# Nanobody substitutions against a RidA family protein

The target is a RidA family protein. Its site combines a short helical segment, rich in aromatic side chains, with neighboring loops that carry small and aliphatic residues.

Target sequence: MNSQPRRNISTNTPWETRFGYSRVVVAGAMVFVAGTVAADHTGRIHAPGNAAAQARYIYEKIGRALEQAGASLRDVVRVRVYLTNIADIEAVGLVHHEFFADVRPVNTTLAVAALAAPECLLEIEVDAVLPPEAA

Starting nanobody sequence: DVQLVESGGGLVQPGGSLRLSCAASGFLGDIDFLGWFRQAPGKEREFIGAIELSTGATWYEVSEKGRFTISRDNSKNTLYLQMNSLRPEDTAVYYCAASSLLSFNFARYYWGQGTLVTVSS

Computed backbone of the complex, before any changes:
Amino acid sequence: MNSQPRRNISTNTPWETRFGYSRVVVAGAMVFVAGTVAADHTGRIHAPGNAAAQARYIYEKIGRALEQAGASLRDVVRVRVYLTNIADIEAVGLVHHEFFADVRPVNTTLAVAALAAPECLLEIEVDAVLPPEAA
Amino acid sequence: DVQLVESGGGLVQPGGSLRLSCAASGFLGDIDFLGWFRQAPGKEREFIGAIELSTGATWYEVSEKGRFTISRDNSKNTLYLQMNSLRPEDTAVYYCAASSLLSFNFARYYWGQGTLVTVSS
């Protein structure tokens, strides 16, 4: 299915065209999902003030992006979490467990000075590896 | 908030031309582009092209090259879409959008209600 050497998967937004970037890149067996915030299709941030709810929303969005590449959350090998407040680490960590208890990807979680909007309490990026029959 | 009102849609014969207008009002200070999208029946919404407000630069999705042209009246906050050589597959609701880019994978969009273009064979 995903045997091509490289495939760029776009959400066909004007910004992807303007600045030359993609939602997901598949390169061999590797799948790279761009940083994701809890924004809906209009750009409104889900559940302002609630980092756990935003994390759950983000992992669901990432799951849908992975499906476009022939992958799933079960294929995730690396998770990076960028918080705006380190005090959210436990709440976000419990959501990570909810999605990845059986998968156990490597994880880096840290706080950054700011994200793109004050309502964004976190941003997440993931890398995945396609299983051999899907690669 | 930004408000967008499209106009100029209607019934047109194949090979014909139509110009759509989008009147933008409200606060545009945080808006980076105005653009056109369309949604044909049973299809996903499709980007057509946009103009960056600060520079006037235009860009288009690679679809029906050369038939569609975007322009703007800078003094009136009105965006135009000139459509030439129309075909039945151009039948769609055409939407004007305003957008601000907060980060590469995080943009806000404001949408008009759309204007229907029907190209009948």

Every effect on binding described here is a prediction drawn from modeled structures. Numbering runs sequentially along each chain and follows no antibody scheme.

At the start, binder F33, W59 and L101 lie against the target helix, which includes P14, W15, T17, R18 and F19. The binder's CDR3 loop also reaches target Y21 and a patch around target V37, I45 and A116. This starting design is the current lead until another outranks it.

## Design 1: W to D at position 59, F to V at position 104

In CDR2, W59 hydrogen-bonds to the target's P14 backbone and rests against T17 and R18. In CDR3, F104 contacts target F19 and Y21, with a backbone hydrogen bond to the latter. The design ranks worse and yields no reliable pose. Lost aromatic surface is a plausible cause, but the two effects cannot be separated.

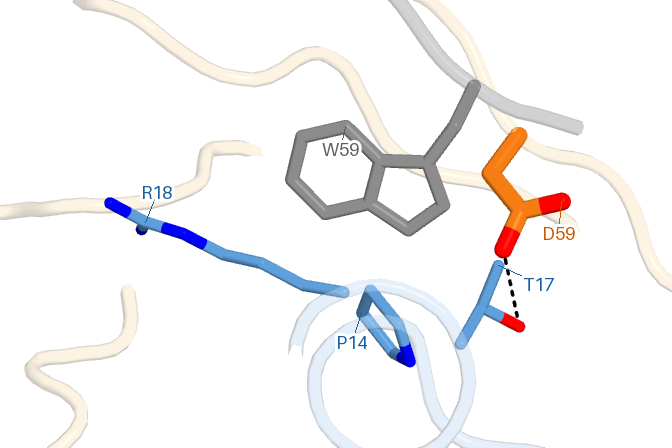
W to D at position 59, with the old side chain in gray, the new one in orange and target P14, T17 and R18 in blue. Each close-up shows one of several predicted models, with close polar atoms joined by dashes; some don't hold up in repeat predictions, and the text doesn't count them.

## Design 2: W to Y at position 59, A to G at position 107

Binder W59 lies along the target helix, while A107 in CDR3 only grazes target W15 and G43. The pair is predicted to impair binding. The binder's placement is uncertain, and either the smaller ring or a more flexible loop could be responsible.

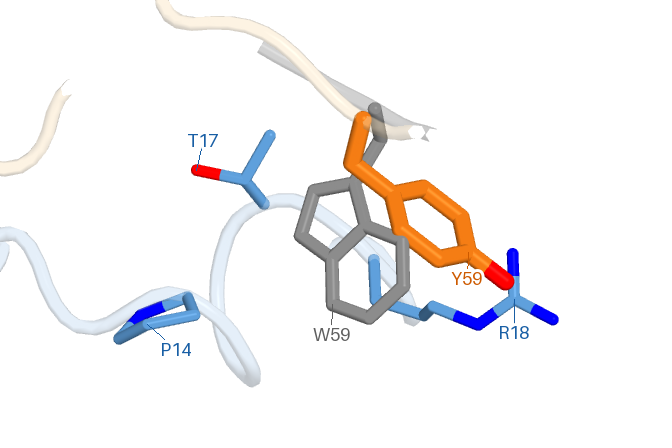
W to Y at position 59, overlaid on the earlier pose beside target P14, T17 and R18.

## Design 3: F to L at position 106, A to P at position 107

Binder F106 sits among target V37, A39, G43, I45, A116, A117 and C120, with binder A107 at the edge of the interface. This variant is a poorer predicted binder. Without a dependable pose, reduced bulk and proline's backbone restriction both remain possible explanations.

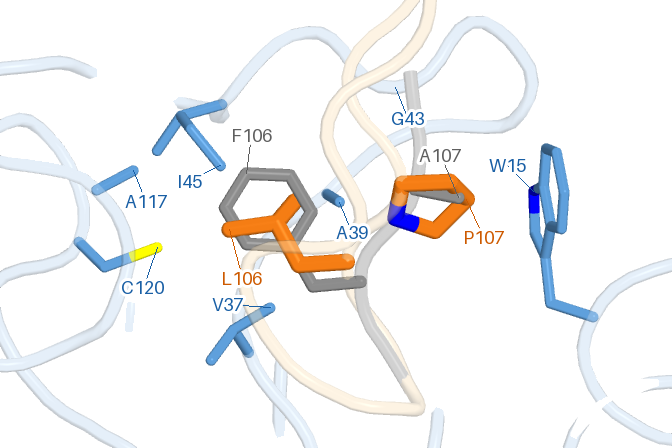
F to L at position 106 and A to P at position 107, near target W15, V37, G43 and I45.

## Design 4: F to K at position 33, A to G at position 57

F33 in CDR1 presses against target P14 and W15, and A57 in CDR2 brushes target R18. The result is inferior by the score, and its contacts are unresolved. A charged lysine probably suits those nonpolar rings poorly, although the glycine may also contribute.

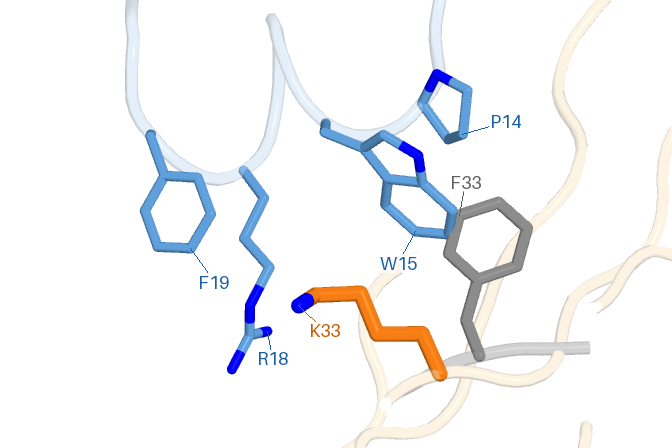
F to K at position 33, with target P14, W15, R18 and F19.

## Design 5: F to V at position 106

Valine replaces the binder ring that occupies the patch around target V37, I45 and A116. The substitution is predicted to be harmful. No trustworthy pose emerges, but a short side chain branched at its beta carbon may reach poorly into this patch.

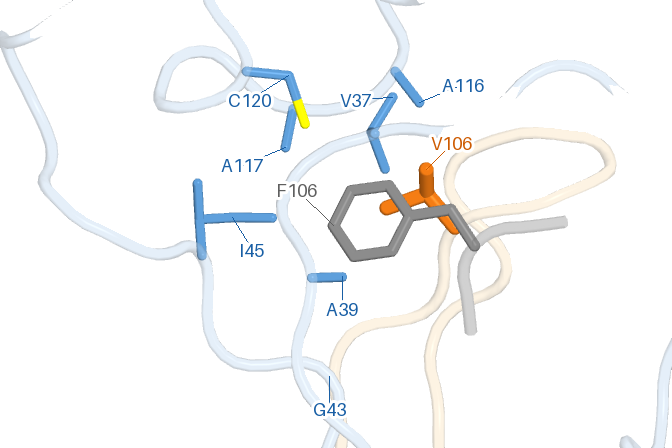
F to V at position 106, among target V37, I45, A116 and C120.

## Design 6: N to Y at position 105

N105 in CDR3 makes only glancing contact with target Y21, S22, A34 and G35. With tyrosine, the design ranks worse. Its geometry is uncertain, so a lack of room for the ring is only a possibility.

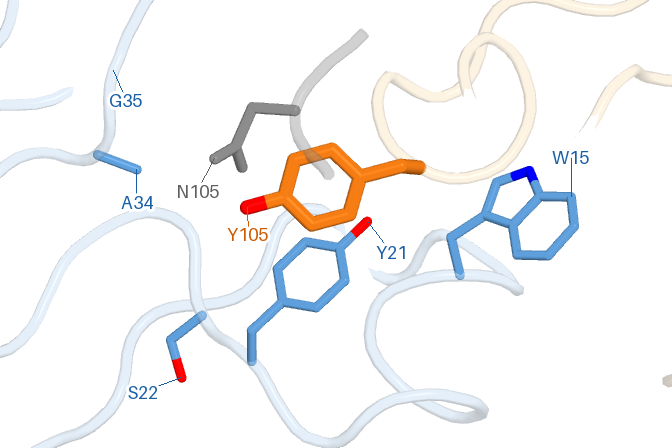
N to Y at position 105, overlaid on the earlier pose near target Y21, S22, A34 and G35.

## Design 7: S to W at position 103, F to I at position 104

Binder S103 scarcely reaches target A116, whereas binder F104 lies against target F19 and Y21. Together the substitutions are predicted to impair binding, and the complex is poorly defined. Added bulk at 103 or lost aromatic packing at 104 could account for this.

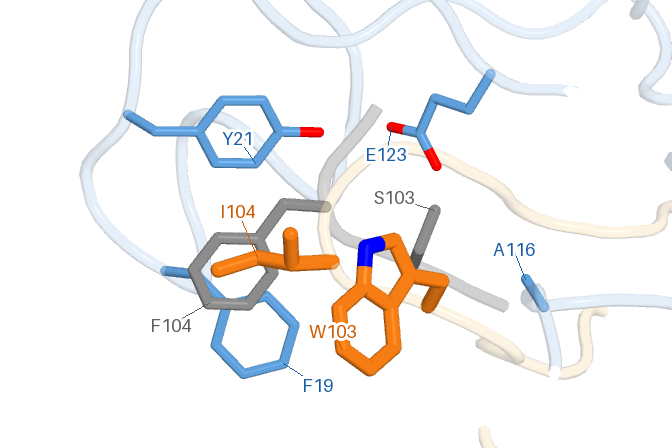
S to W at position 103 and F to I at position 104, with target F19, Y21, A116 and E123.

## Design 8: F to L at position 106

Leucine alone replaces binder F106, which spans the target loops from V37 and I45 across to A117 and C120. The design ranks better and becomes the current lead.

L106 keeps target V37, G43, I45 and A116 but gives up A39, A117 and C120. Binder N105 now meets target G35 and hydrogen-bonds to target E123, while binder E61 loses its hydrogen bond to target T17. Leucine may let CDR3 settle more comfortably. The result also implicates the proline in design 3.

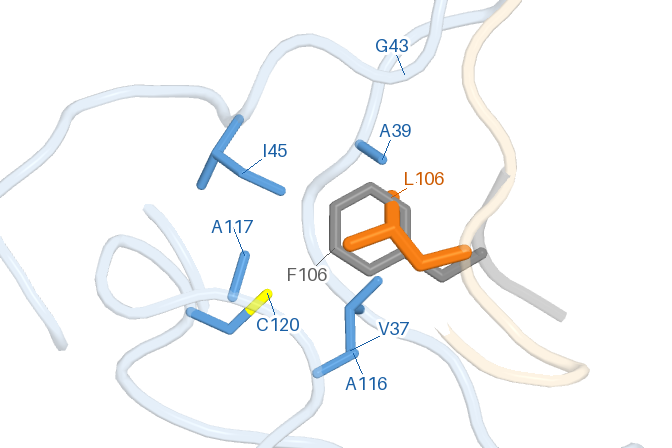
F to L at position 106, with target V37, A39, G43, I45, A116, A117 and C120.

## Design 9: F to Y at position 104

This substitution adds a hydroxyl to the binder ring that contacts target F19 and Y21. Predicted binding is essentially unchanged, and the current lead keeps F104. Tyrosine preserves the packing and backbone hydrogen bond, and binder S99 gains packing against target W15. The hydroxyl appears tolerated but unnecessary.

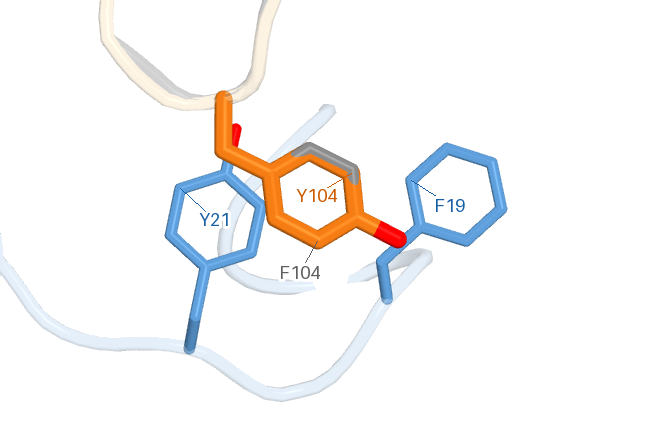
F to Y at position 104, beside target F19 and Y21.

## Design 10: W to Y at position 59

In the current lead, W59 covers target P14, T17 and R18 and hydrogen-bonds to the P14 backbone. Tyrosine makes a poorer predicted binder. It retains only target T17, and the hydrogen bonds from binder S99 to target W15 and from binder R108 to target G43 also disappear. A phenol apparently cannot match the indole's breadth and donor position.

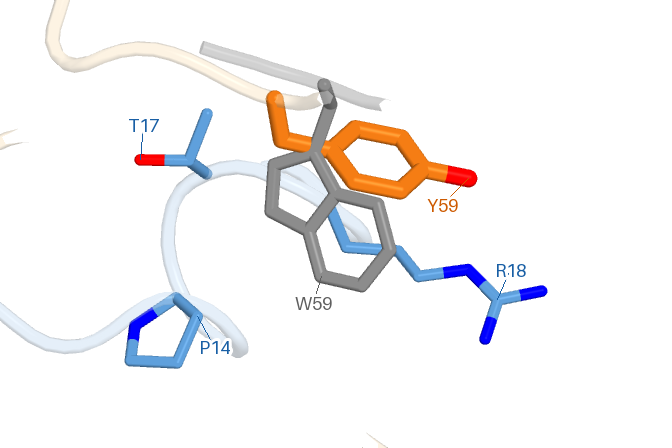
W to Y at position 59, next to target P14, T17 and R18.

## Design 11: L to I at position 106

Binder L106, which touches target V37, G43, I45 and A116, is exchanged for its isomer. The design ranks far worse and cannot be placed reliably. Because size is unchanged, shape is the likely issue: isoleucine branches next to the backbone, as does the valine of design 5.

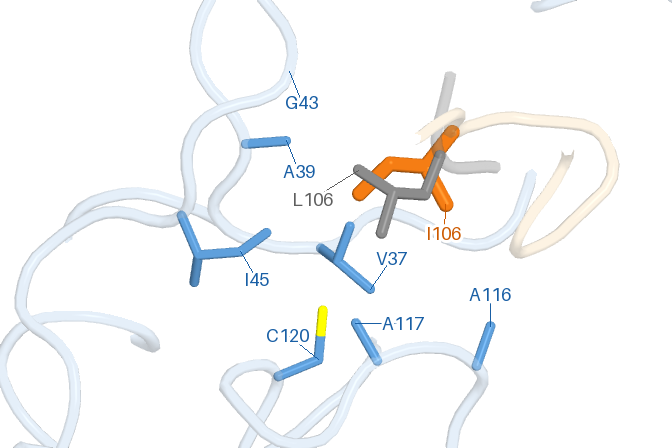
L to I at position 106, among target V37, G43, I45 and A116.

## Design 12: F to L at position 33, L to I at position 102

Binder F33 contacts target P14 and W15, while L102 in CDR3 skims target A116 and A117. The pair is predicted to improve binding, and both substitutions join L106 in the current lead.

L33 keeps both partners, and I102 settles against target A116. Binder F47 and S99 add packing with target T13 and W15, respectively, and binder E61 regains its hydrogen bond to target T17. A smaller residue at 33 may seat the helix better, though this design alone cannot assign credit.

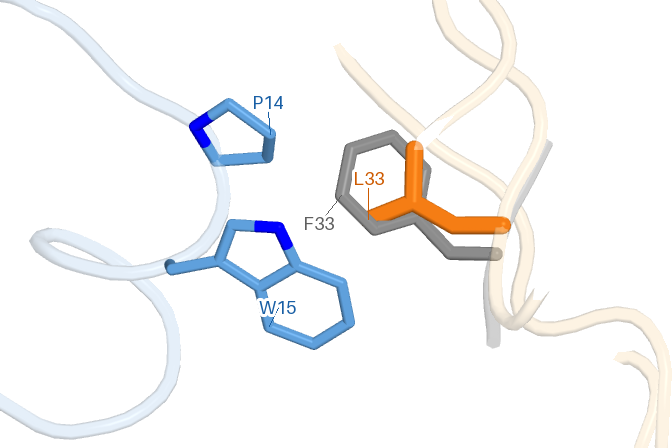
F to L at position 33, against target P14 and W15.

## Design 13: W to Y at position 59

Binder W59, still contacting target P14, T17 and R18, now changes with L33 and I102 present. The variant is inferior by the score. Y59 touches only target R18 and lacks the backbone hydrogen bond. Elsewhere, binder E52 and W111 gain packing with the target, while binder F47 and N105 lose some. Tyrosine again seems able to cover only part of tryptophan's footprint.

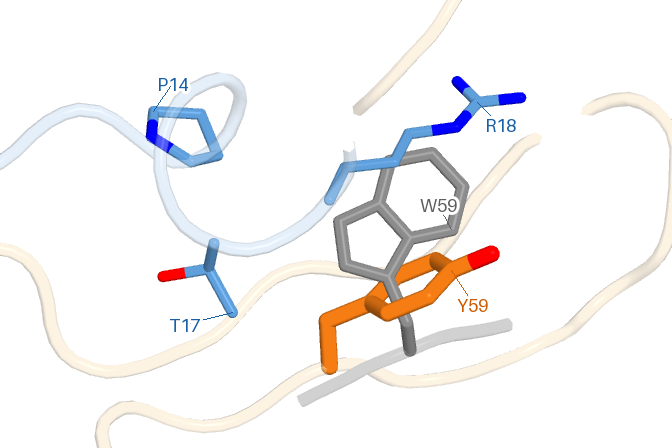
W to Y at position 59, with target P14, T17 and R18.

## Design 14: L to F at position 33

Binder L33, against target P14 and W15, reverts to phenylalanine while I102 stays. This is a far poorer predicted binder. F33 touches the same partners, but binder F47 loses target T13 and T17, and binder S99 loses its packing with target W15. The ring may hold neighboring residues off the helix. This isolated substitution points to position 33 as the main source of the gain in design 12.

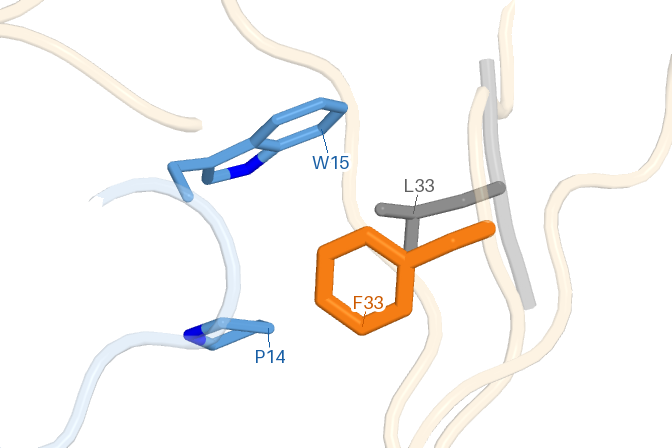
L to F at position 33, beside target P14 and W15.

## Design 15: W to I at position 59, L to I at position 101

Both binder residues face the target helix, W59 at P14, T17 and R18, and L101 at W15 and F19. The combination is predicted to be very harmful. I59 reaches only target T17, whereas I101 keeps both partners. Binder F47 loses target T17, and binder N105 trades packing with target E123 for V37 and a hydrogen bond to the G35 backbone. Losing the indole is the likelier cause, but a cost at 101 is not excluded.

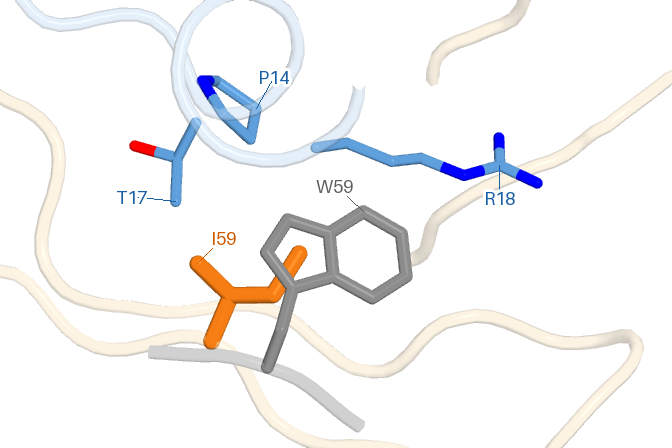
W to I at position 59, near target P14, T17 and R18.

## Design 16: L to I at position 33, A to D at position 57

Binder L33 rests on target P14 and W15, and binder A57 has no consistent target contact. The design is superior by the score and becomes the current lead. I33 keeps both partners, while D57 forms a salt bridge with target R18 alongside binder E52. The added charge pair is a plausible explanation, but neither substitution is tested alone.

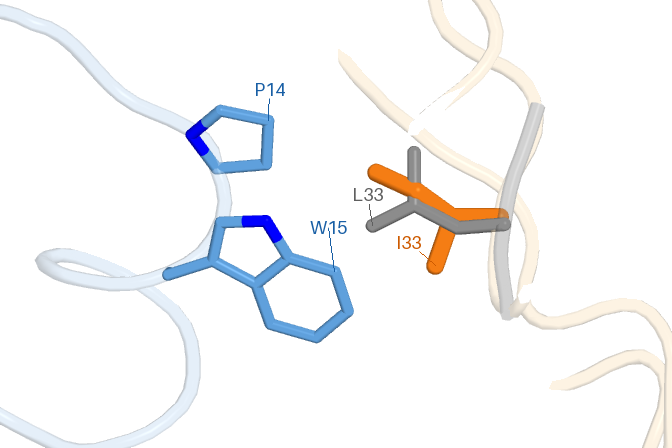
L to I at position 33, with target P14 and W15.

## The final design and the target's preferences

Design 16 is the best overall, ranking far better than the start with a confidently modeled interface. It carries F to I at position 33, A to D at position 57, L to I at position 102 and F to L at position 106.

Final nanobody sequence: DVQLVESGGGLVQPGGSLRLSCAASGFLGDIDILGWFRQAPGKEREFIGAIELSTGDTWYEVSEKGRFTISRDNSKNTLYLQMNSLRPEDTAVYYCAASSLISFNLARYYWGQGTLVTVSS

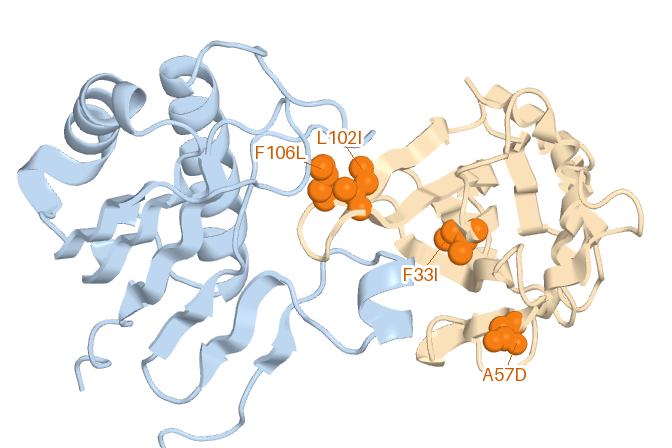
The final complex, with the target in pale blue, the binder in pale orange and side chains that differ from the start as orange spheres.

At the target helix, the predictions favor tryptophan at binder position 59 and a medium aliphatic residue, leucine or isoleucine, at 33. Acidic binder residues at 52 and 57 pair with target R18, although the separate benefit of D57 is unproven. Binder F47, S99 and L101 add to the contacts along this helix.

At the target loops, the predictions favor leucine at binder position 106 and an aromatic ring, phenylalanine or tyrosine, at 104. Asparagine at 105 supplies a hydrogen bond to target E123, while binder I102 touches target A116 without a demonstrated benefit of its own.

The predictions argue against smaller residues at binder position 59, phenylalanine at 33, beta-branched residues at 106, tyrosine at 105 and proline at 107. Lysine at 33 and aliphatic residues at 104 also look unfavorable, though each appears only alongside another substitution.